Scientist: The target is a bacterial lipid/polyisoprenoid-binding YceI-like domain-containing protein.

Target sequence: MKKLFTLLMFVSLVSCNMNSNKTEDTNDATITAADATYNIKLDESSLVWSGREVSTSSHYGTINFTSGQFEIADGLISQGEFLVDMTSINVQDMTGGSKERLEGHLRSDDFFSVESFPTAHLYISSSEVISNGKWMVNGFLTIKDISHPVLFEMANTKDGWNANLVFDRSKYNVKFRSGTFFENLGDKLIYDDIELKINLKTS

Starting minibinder: QKEREKLLKRYRRALKQYKMFLKDYKEFMKEVKRSGGMNPRAKRELKQYKKMYEFYKRMFKRLLKKMKKLQ

Predicted structure:
Amino acid sequence: MKKLFTLLMFVSLVSCNMNSNKTEDTNDATITAADATYNIKLDESSLVWSGREVSTSSHYGTINFTSGQFEIADGLISQGEFLVDMTSINVQDMTGGSKERLEGHLRSDDFFSVESFPTAHLYISSSEVISNGKWMVNGFLTIKDISHPVLFEMANTKDGWNANLVFDRSKYNVKFRSGTFFENLGDKLIYDDIELKINLKTS
Amino acid sequence: QKEREKLLKRYRRALKQYKMFLKDYKEFMKEVKRSGGMNPRAKRELKQYKKMYEFYKRMFKRLLKKMKKLQ
Repeated sequence: MKKLFTLLMFVSLVSCNMNSNKTEDTNDATITAADATYNIKLDESSLVWSGREVSTSSHYGTINFTSGQFEIADGLISQGEFLVDMTSINVQDMTGGSKERLEGHLRSDDFFSVESFPTAHLYISSSEVISNGKWMVNGFLTIKDISHPVLFEMANTKDGWNANLVFDRSKYNVKFRSGTFFENLGDKLIYDDIELKINLKTS
Repeated sequence: QKEREKLLKRYRRALKQYKMFLKDYKEFMKEVKRSGGMNPRAKRELKQYKKMYEFYKRMFKRLLKKMKKLQ
């Protein structure tokens, strides 16, 4: 315990300028937000996932929020909690039998094991201001009962709150065609990085 | 005073979250050792842990400064 704490403190002298999980720039101006509690409007908010295969195609779709709220205090996003219904996984790049087969895989023990783990969640821990209407947000993402810290940008615009979050599925024991768990996949390899594009409408 | 109590609550919450972060880092380093050392993937992940550590350090510095002003 003490060795790990000491190591982190000493390593803190290394400067790193790289950012991850940045908000995609859509040229929409960011706007300020008042101190308040913000509840998301489930029907007007979206969570779009995408994943890629090495050789050919990406897949994308949606998942529904069950609930979501966050608080701004002293100009900072100070806490928040978002629950996601994993049983609502909806593939949107395919139709018919192909859609049903991919959705079946995503729900199964090959991927998210949604019968055992029907909820994923993101807890917002803290934030700091990057610029007017844009925050760097620190939190914890839980998928399949496995939690890891995440750091991402969150921005307020006229079209709602935007965030992009990339997570590594292999850290959450999502193994299907993963190069982290299997060798020699060739064209069948699916990248471990999963992109989430989030737009929240609030009240 | 209400403002001091809010700030103390934020500080306690931050400590809990930092402890959770350190636990995650500890488990990451165990995995690196078990896997035979720092491969390129582990190096990228360590960089993210360093960013998060710097984030917590800045946050605590701000909270402690605000708490001193309310003495």

Colleague: Every structure and outcome here is a computer prediction, with nothing measured in a lab.

Scientist: What does Gln17Leu, in the binder's first helix, do?

Colleague: The predicted effect is strongly negative, so the starting design remains the incumbent. Gln17 rests against target Ser125, on a strand, whereas Leu17 meets target Gly104 in a different pose. The original site probably suits a polar side chain better than a greasy one.

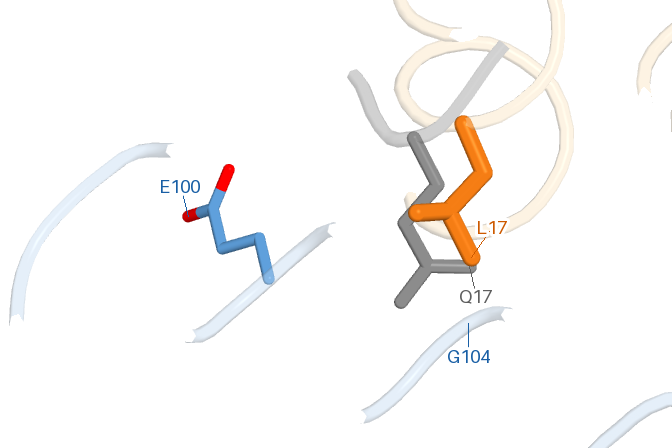
Gln17Leu near target Glu100 and Gly104, with the old binder overlaid on the new pose, the old side chain gray, the new orange and target residues blue. Throughout, dashed lines are the polar contacts of just the one model drawn; a bond that most other predictions lack is treated as absent in the text.

Scientist: How about Arg13Leu with Met20Phe, on the same helix?

Colleague: The pair is predicted to be severely damaging and is dropped. In the incumbent, Arg13 grazes target Ser78 and Gln79, and Met20 lies against target Phe140. The variant has no reliable placement, so there are no new contacts to compare, and neither edit can be blamed alone.

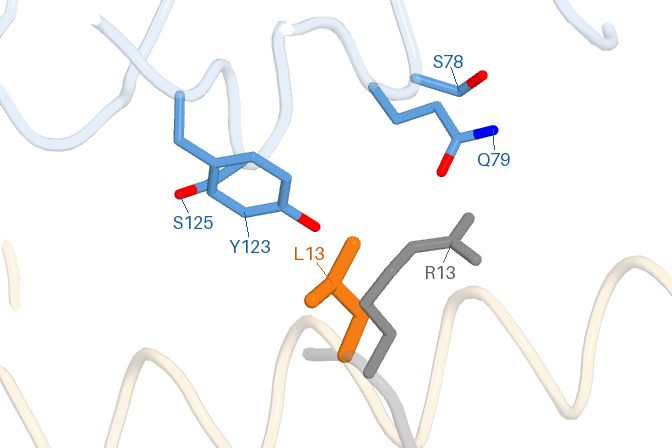
Arg13Leu, overlaid on the earlier pose, with target Ser78, Gln79, Tyr123 and Ser125.

Scientist: What follows from reversing a charge in the second helix, with Lys47Glu?

Colleague: Computed binding goes up, making this the incumbent. Lys47 leans on target Met18, while Glu47, in a shifted pose, only brushes target Ser12 and Val14. Those light contacts don't explain the gain.

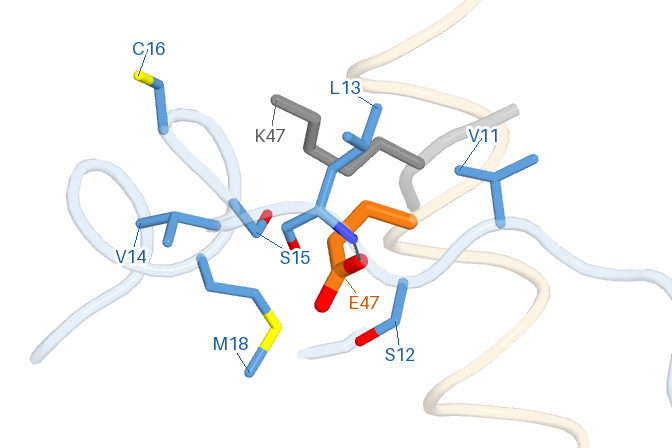
Lys47Glu beside target Ser12, Val14 and Met18.

Scientist: And Asp24Asn with Phe55Trp, one edit in each helix?

Colleague: That variant underperforms badly in silico and is set aside. Asp24 hydrogen-bonds to target His148 and touches Pro149, while binder Phe55 nestles among target Ser127, Glu128, Met136, Asn138 and Leu151. After the edits, no dependable pose emerges. The lost charge, the bulkier ring or both could be responsible.

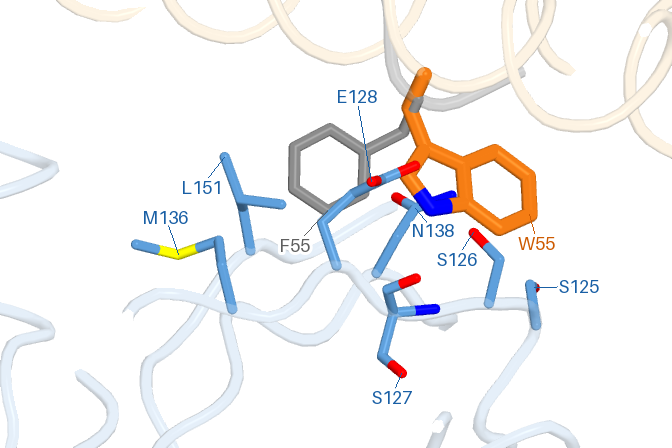
Phe55Trp, superimposed on the earlier pose, among target Glu128, Met136, Asn138 and Leu151.

Scientist: The next step is Phe21Tyr, in the first helix. What happens?

Colleague: Computed binding goes down sharply, so Phe21 stays. Its ring sits against target Pro149, and with tyrosine the binder cannot be placed with confidence. The only addition is a hydroxyl, which may lack room or a hydrogen-bonding partner there.

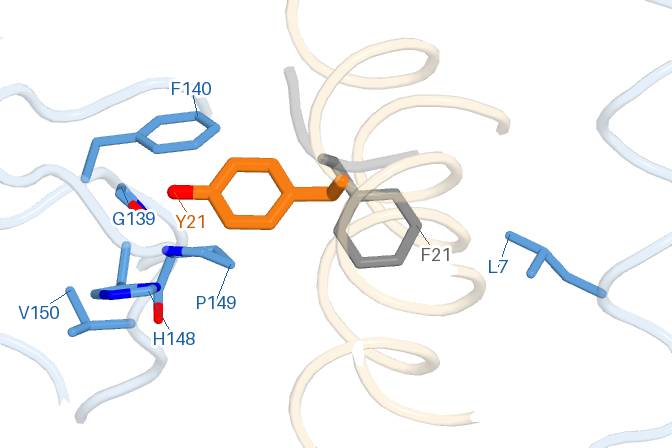
Phe21Tyr, laid over the earlier pose, near target Phe140, His148 and Pro149.

Scientist: What about Arg44Glu, in the second helix?

Colleague: Its predicted effect is negative, and the incumbent stands. Arg44 contacts target Asn17, but Glu44 finds no lasting partner and the pose moves. A shorter, negatively charged side chain may be a poorer match for this neighborhood.

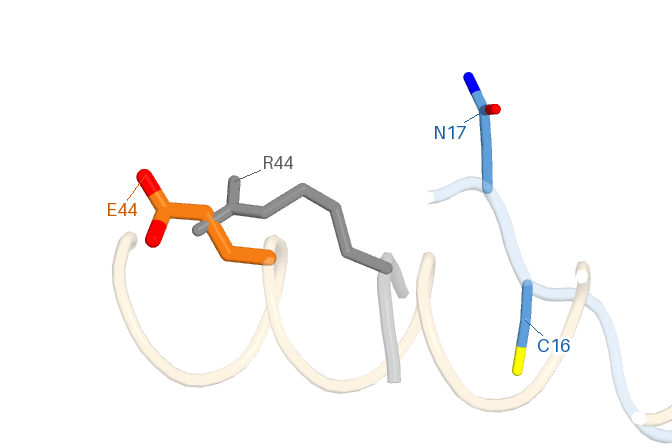
Arg44Glu with target Cys16 and Asn17.

Scientist: Further along that helix, how does Tyr53Leu fare?

Colleague: It underperforms in silico and isn't kept. Tyr53 only skims target Phe5, and Leu53 makes no consistent contact as the binder shifts. A large aromatic ring may reach the target's hydrophobic N-terminal stretch more easily, though so faint a contact is thin evidence.

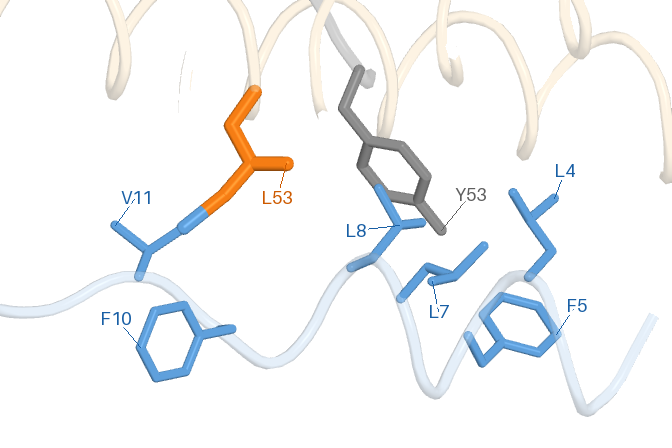
Tyr53Leu near target Phe5, Leu7, Leu8 and Val11.

Scientist: What comes of Glu45Asn, also in the second helix?

Colleague: It is predicted to be advantageous and joins the incumbent. Glu45 forms a salt bridge with target Lys171 but lies close to the target's negatively charged Asp168. Neutral Asn45 hydrogen-bonds to that aspartate, plausibly relieving repulsion. As the pose adjusts, binder Asp24 pairs with target Lys171 and binder Arg44 with target Asp193, while binder Phe21 leaves target Pro149.

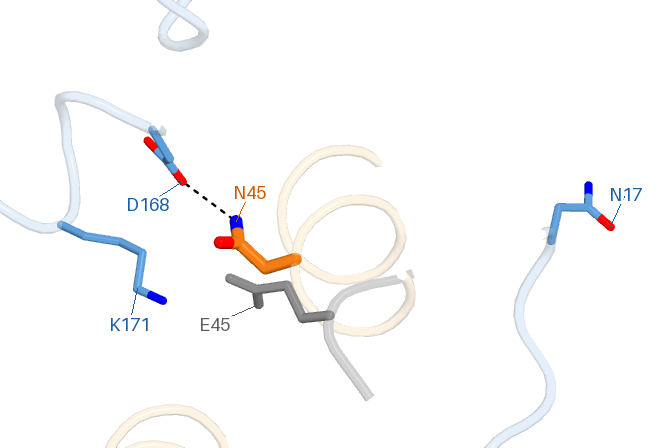
Glu45Asn alongside target Asn17, Asp168 and Lys171.

Scientist: Back at position 53, what does Tyr53Phe do?

Colleague: Computed binding holds about level, so tyrosine stays. Tyr53 now lies against target Leu8, whereas Phe53 meets target Val11, and binder Phe21 regains target Pro149. Taken with the leucine result, this suggests that the ring matters more than its hydroxyl.

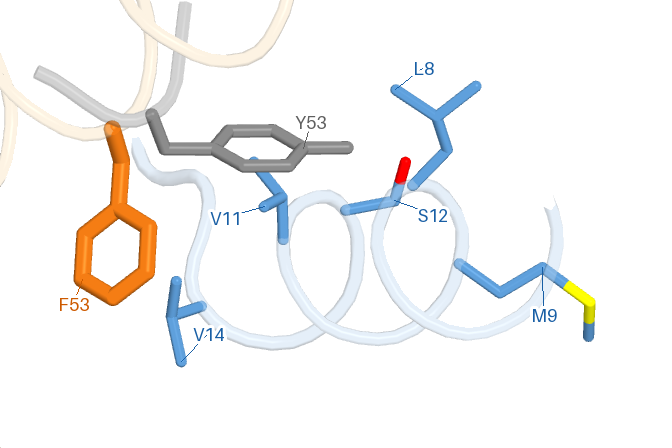
Tyr53Phe with target Leu8, Met9 and Val11.

Scientist: What about Gln17Asp in the first helix, together with Gln48Arg in the second?

Colleague: The pair outperforms the incumbent in silico, and both edits carry forward. Gln17 hydrogen-bonds to target Ser126 and the backbone of Ser125; Asp17 bonds to target Ser125 and Asn138 and touches Phe140. Gln48 has no stable partner, while Arg48 forms a salt bridge with target Asp193. Elsewhere, binder Arg10 gains a salt bridge with target Asp74 and binder Tyr56 settles against target Asn138, although binder Phe55 loses target Ser126. The rearranged hydrogen bonds and the added charge pairing could each help, but this step cannot separate them.

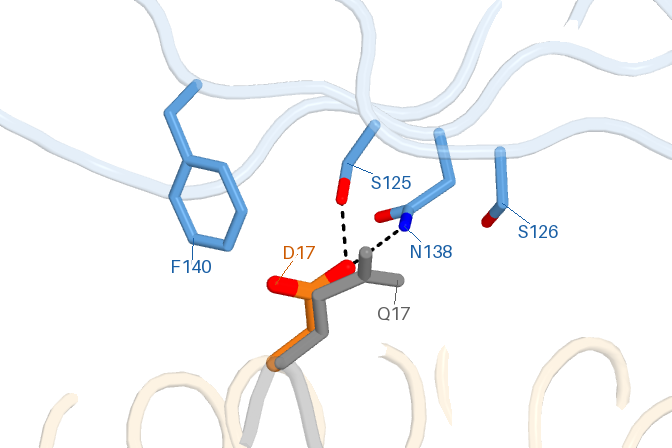
Gln17Asp among target Ser125, Ser126, Asn138 and Phe140.

Scientist: How do Leu46Tyr and Phe55Tyr, both in the second helix, do together?

Colleague: They are predicted to be tolerated, without displacing the incumbent. Leu46 hardly reaches target Val14, while Tyr46 rests on target Leu4. Tyr55 keeps the phenylalanine's neighbors and adds hydrogen bonds to target Ser126 and the backbone of Ser127. However, the pose shifts and binder Asp17 loses its bond to target Asn138, perhaps offsetting those additions.

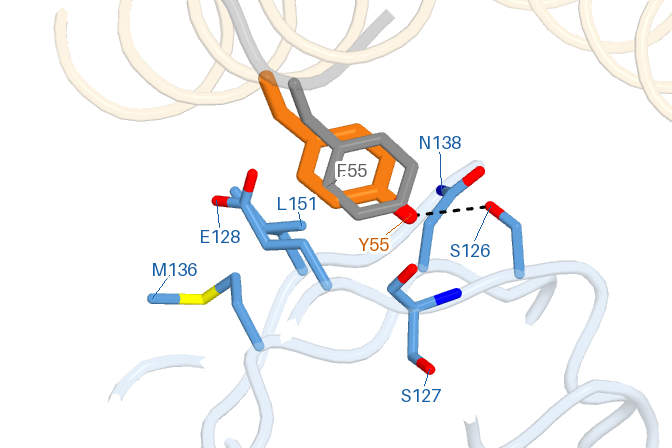
Phe55Tyr surrounded by target Ser126, Ser127, Met136 and Leu151.

Scientist: And Lys6Arg, near the start of the first helix?

Colleague: The predicted effect is neutral, and Lys6 remains. Either side chain makes a salt bridge with target Asp74, so the shared positive charge seems sufficient. Binder Arg13 also gains packing against target Ser125, to no evident benefit.

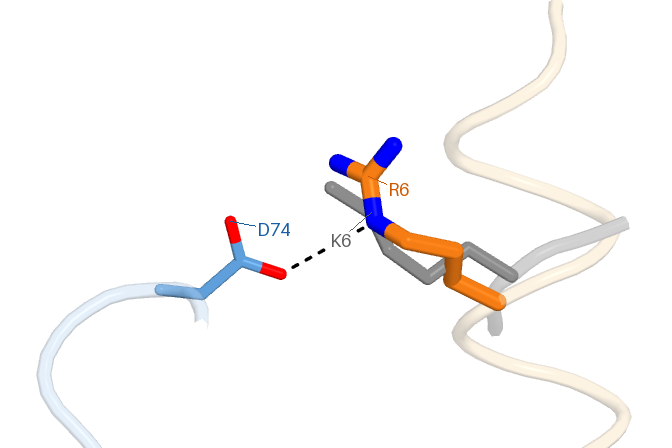
Lys6Arg next to target Asp74.

Scientist: What does Leu46Tyr do alone?

Colleague: It roughly matches the incumbent in silico and isn't adopted. In place of leucine's glancing contact with target Val14, the ring lies against target Phe10 and Leu13. Binder Asn45 gains packing against target Asp168, while binder Arg10 loses packing against target Asp74. Extra hydrophobic contact at position 46 apparently adds little overall.

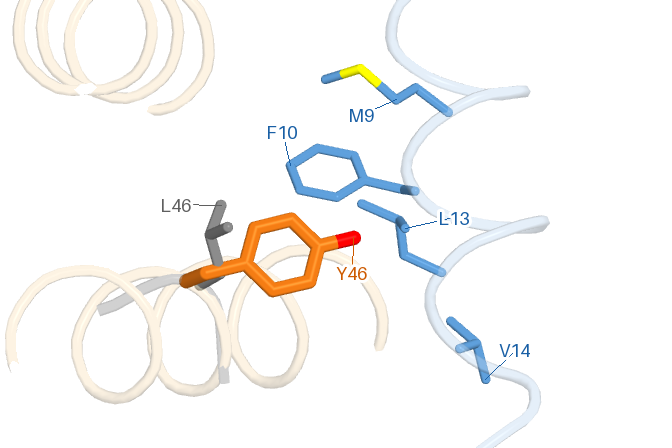
Leu46Tyr near target Phe10, Leu13 and Val14.

Scientist: How about Ser35Arg, at the far end of the first helix?

Colleague: Computed binding is essentially unchanged, so serine stays. Ser35 has no regular partner, whereas Arg35 reaches target Thr180 and hydrogen-bonds to its backbone. Meanwhile, binder Met59 loses touch with target Ser126. Pinning a flexible arginine against a loop may cost about as much as it returns.

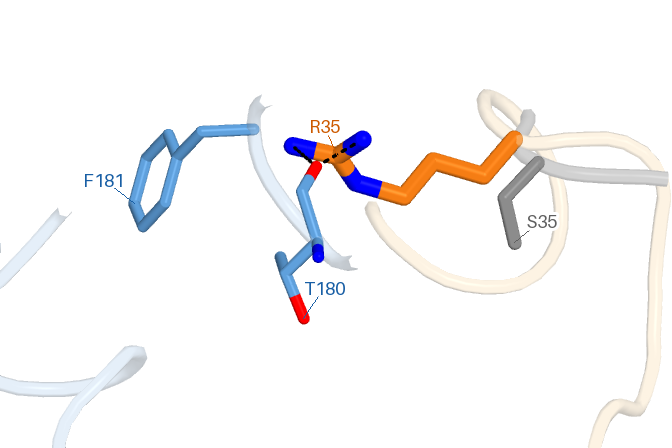
Ser35Arg beside target Thr180 and Phe181.

Scientist: And Phe55Tyr by itself?

Colleague: It is predicted to be tolerated with no real gain, and Phe55 is retained. The trade seen in the paired step recurs: the ring keeps its packing and gains bonds to target Ser126 and Ser127, while the pose moves and binder Asp17 loses its bond to target Asn138. That exchange therefore doesn't require Leu46Tyr.

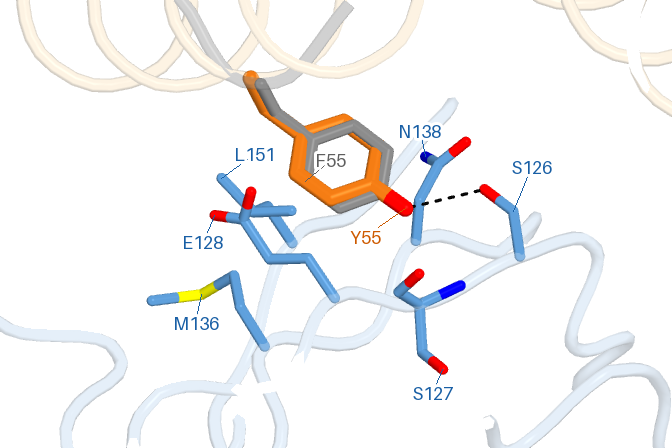
Phe55Tyr with target Ser126, Ser127, Glu128 and Asn138.

Scientist: What is the effect of Arg13Lys, in the first helix?

Colleague: In silico it performs on a par with the incumbent, which stays. Both residues hydrogen-bond to the backbone of target Ser78 and Ser125, and lysine also presses against Ser125. Either long, positively charged donor seems able to serve here.

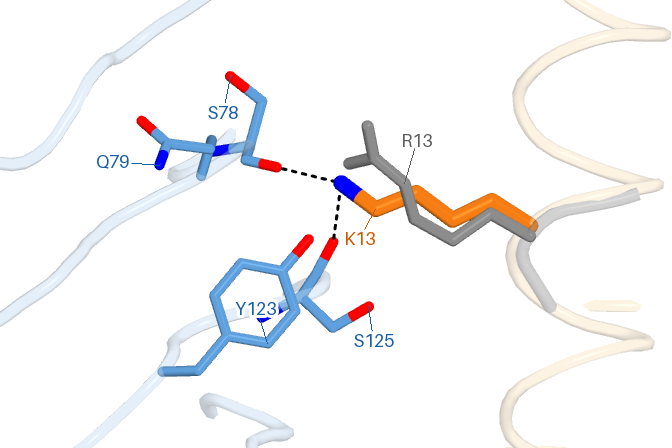
Arg13Lys near target Ser78, Gln79, Tyr123 and Ser125.

Scientist: Which design comes out best overall?

Colleague: The one carrying Gln17Asp, Glu45Asn, Lys47Glu and Gln48Arg. It far outperforms the starting design in silico, and its interface is predicted with confidence.

Final sequence: QKEREKLLKRYRRALKDYKMFLKDYKEFMKEVKRSGGMNPRAKRNLERYKKMYEFYKRMFKRLLKKMKKLQ

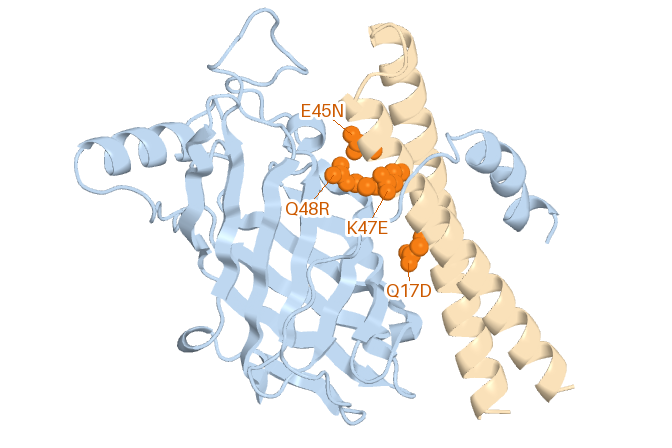
The whole final complex, with the target pale blue, the binder pale orange and side chains that differ from the start as orange spheres.

Scientist: So what does this target want from a binder?

Colleague: The predictions favor hydrophobic packing on its strands, surrounded by matched polar groups. Binder Met20 covers target Phe140, binder Met52 meets target Pro149 through Leu151, and phenylalanine or tyrosine at binder position 55 sits by target Met136 and Leu151. An aromatic ring at position 53 suits the target's N-terminal helix.

Positive binder side chains face the target's acids: positions 6 and 10 at Asp74, 41 at Asp168, 44 and 48 at Asp193, and 58 and 62 at Glu128. Several of these roles rest on modelled contacts alone. The favored binder also has arginine or lysine at 13, hydrogen-bonding aspartates at 17 and 24, neutral asparagine at 45 and, for unclear reasons, glutamate at 47.

The predictions argue against leucine at binder position 17 or 53, tyrosine at 21, and glutamate at 44 or 45. They also disfavor Arg13Leu with Met20Phe, and Asp24Asn with Phe55Trp, though these are judged only as pairs. Extra contacts from positions 35, 46 and 55 leave computed binding about where it is, so weigh each new contact against what is lost elsewhere.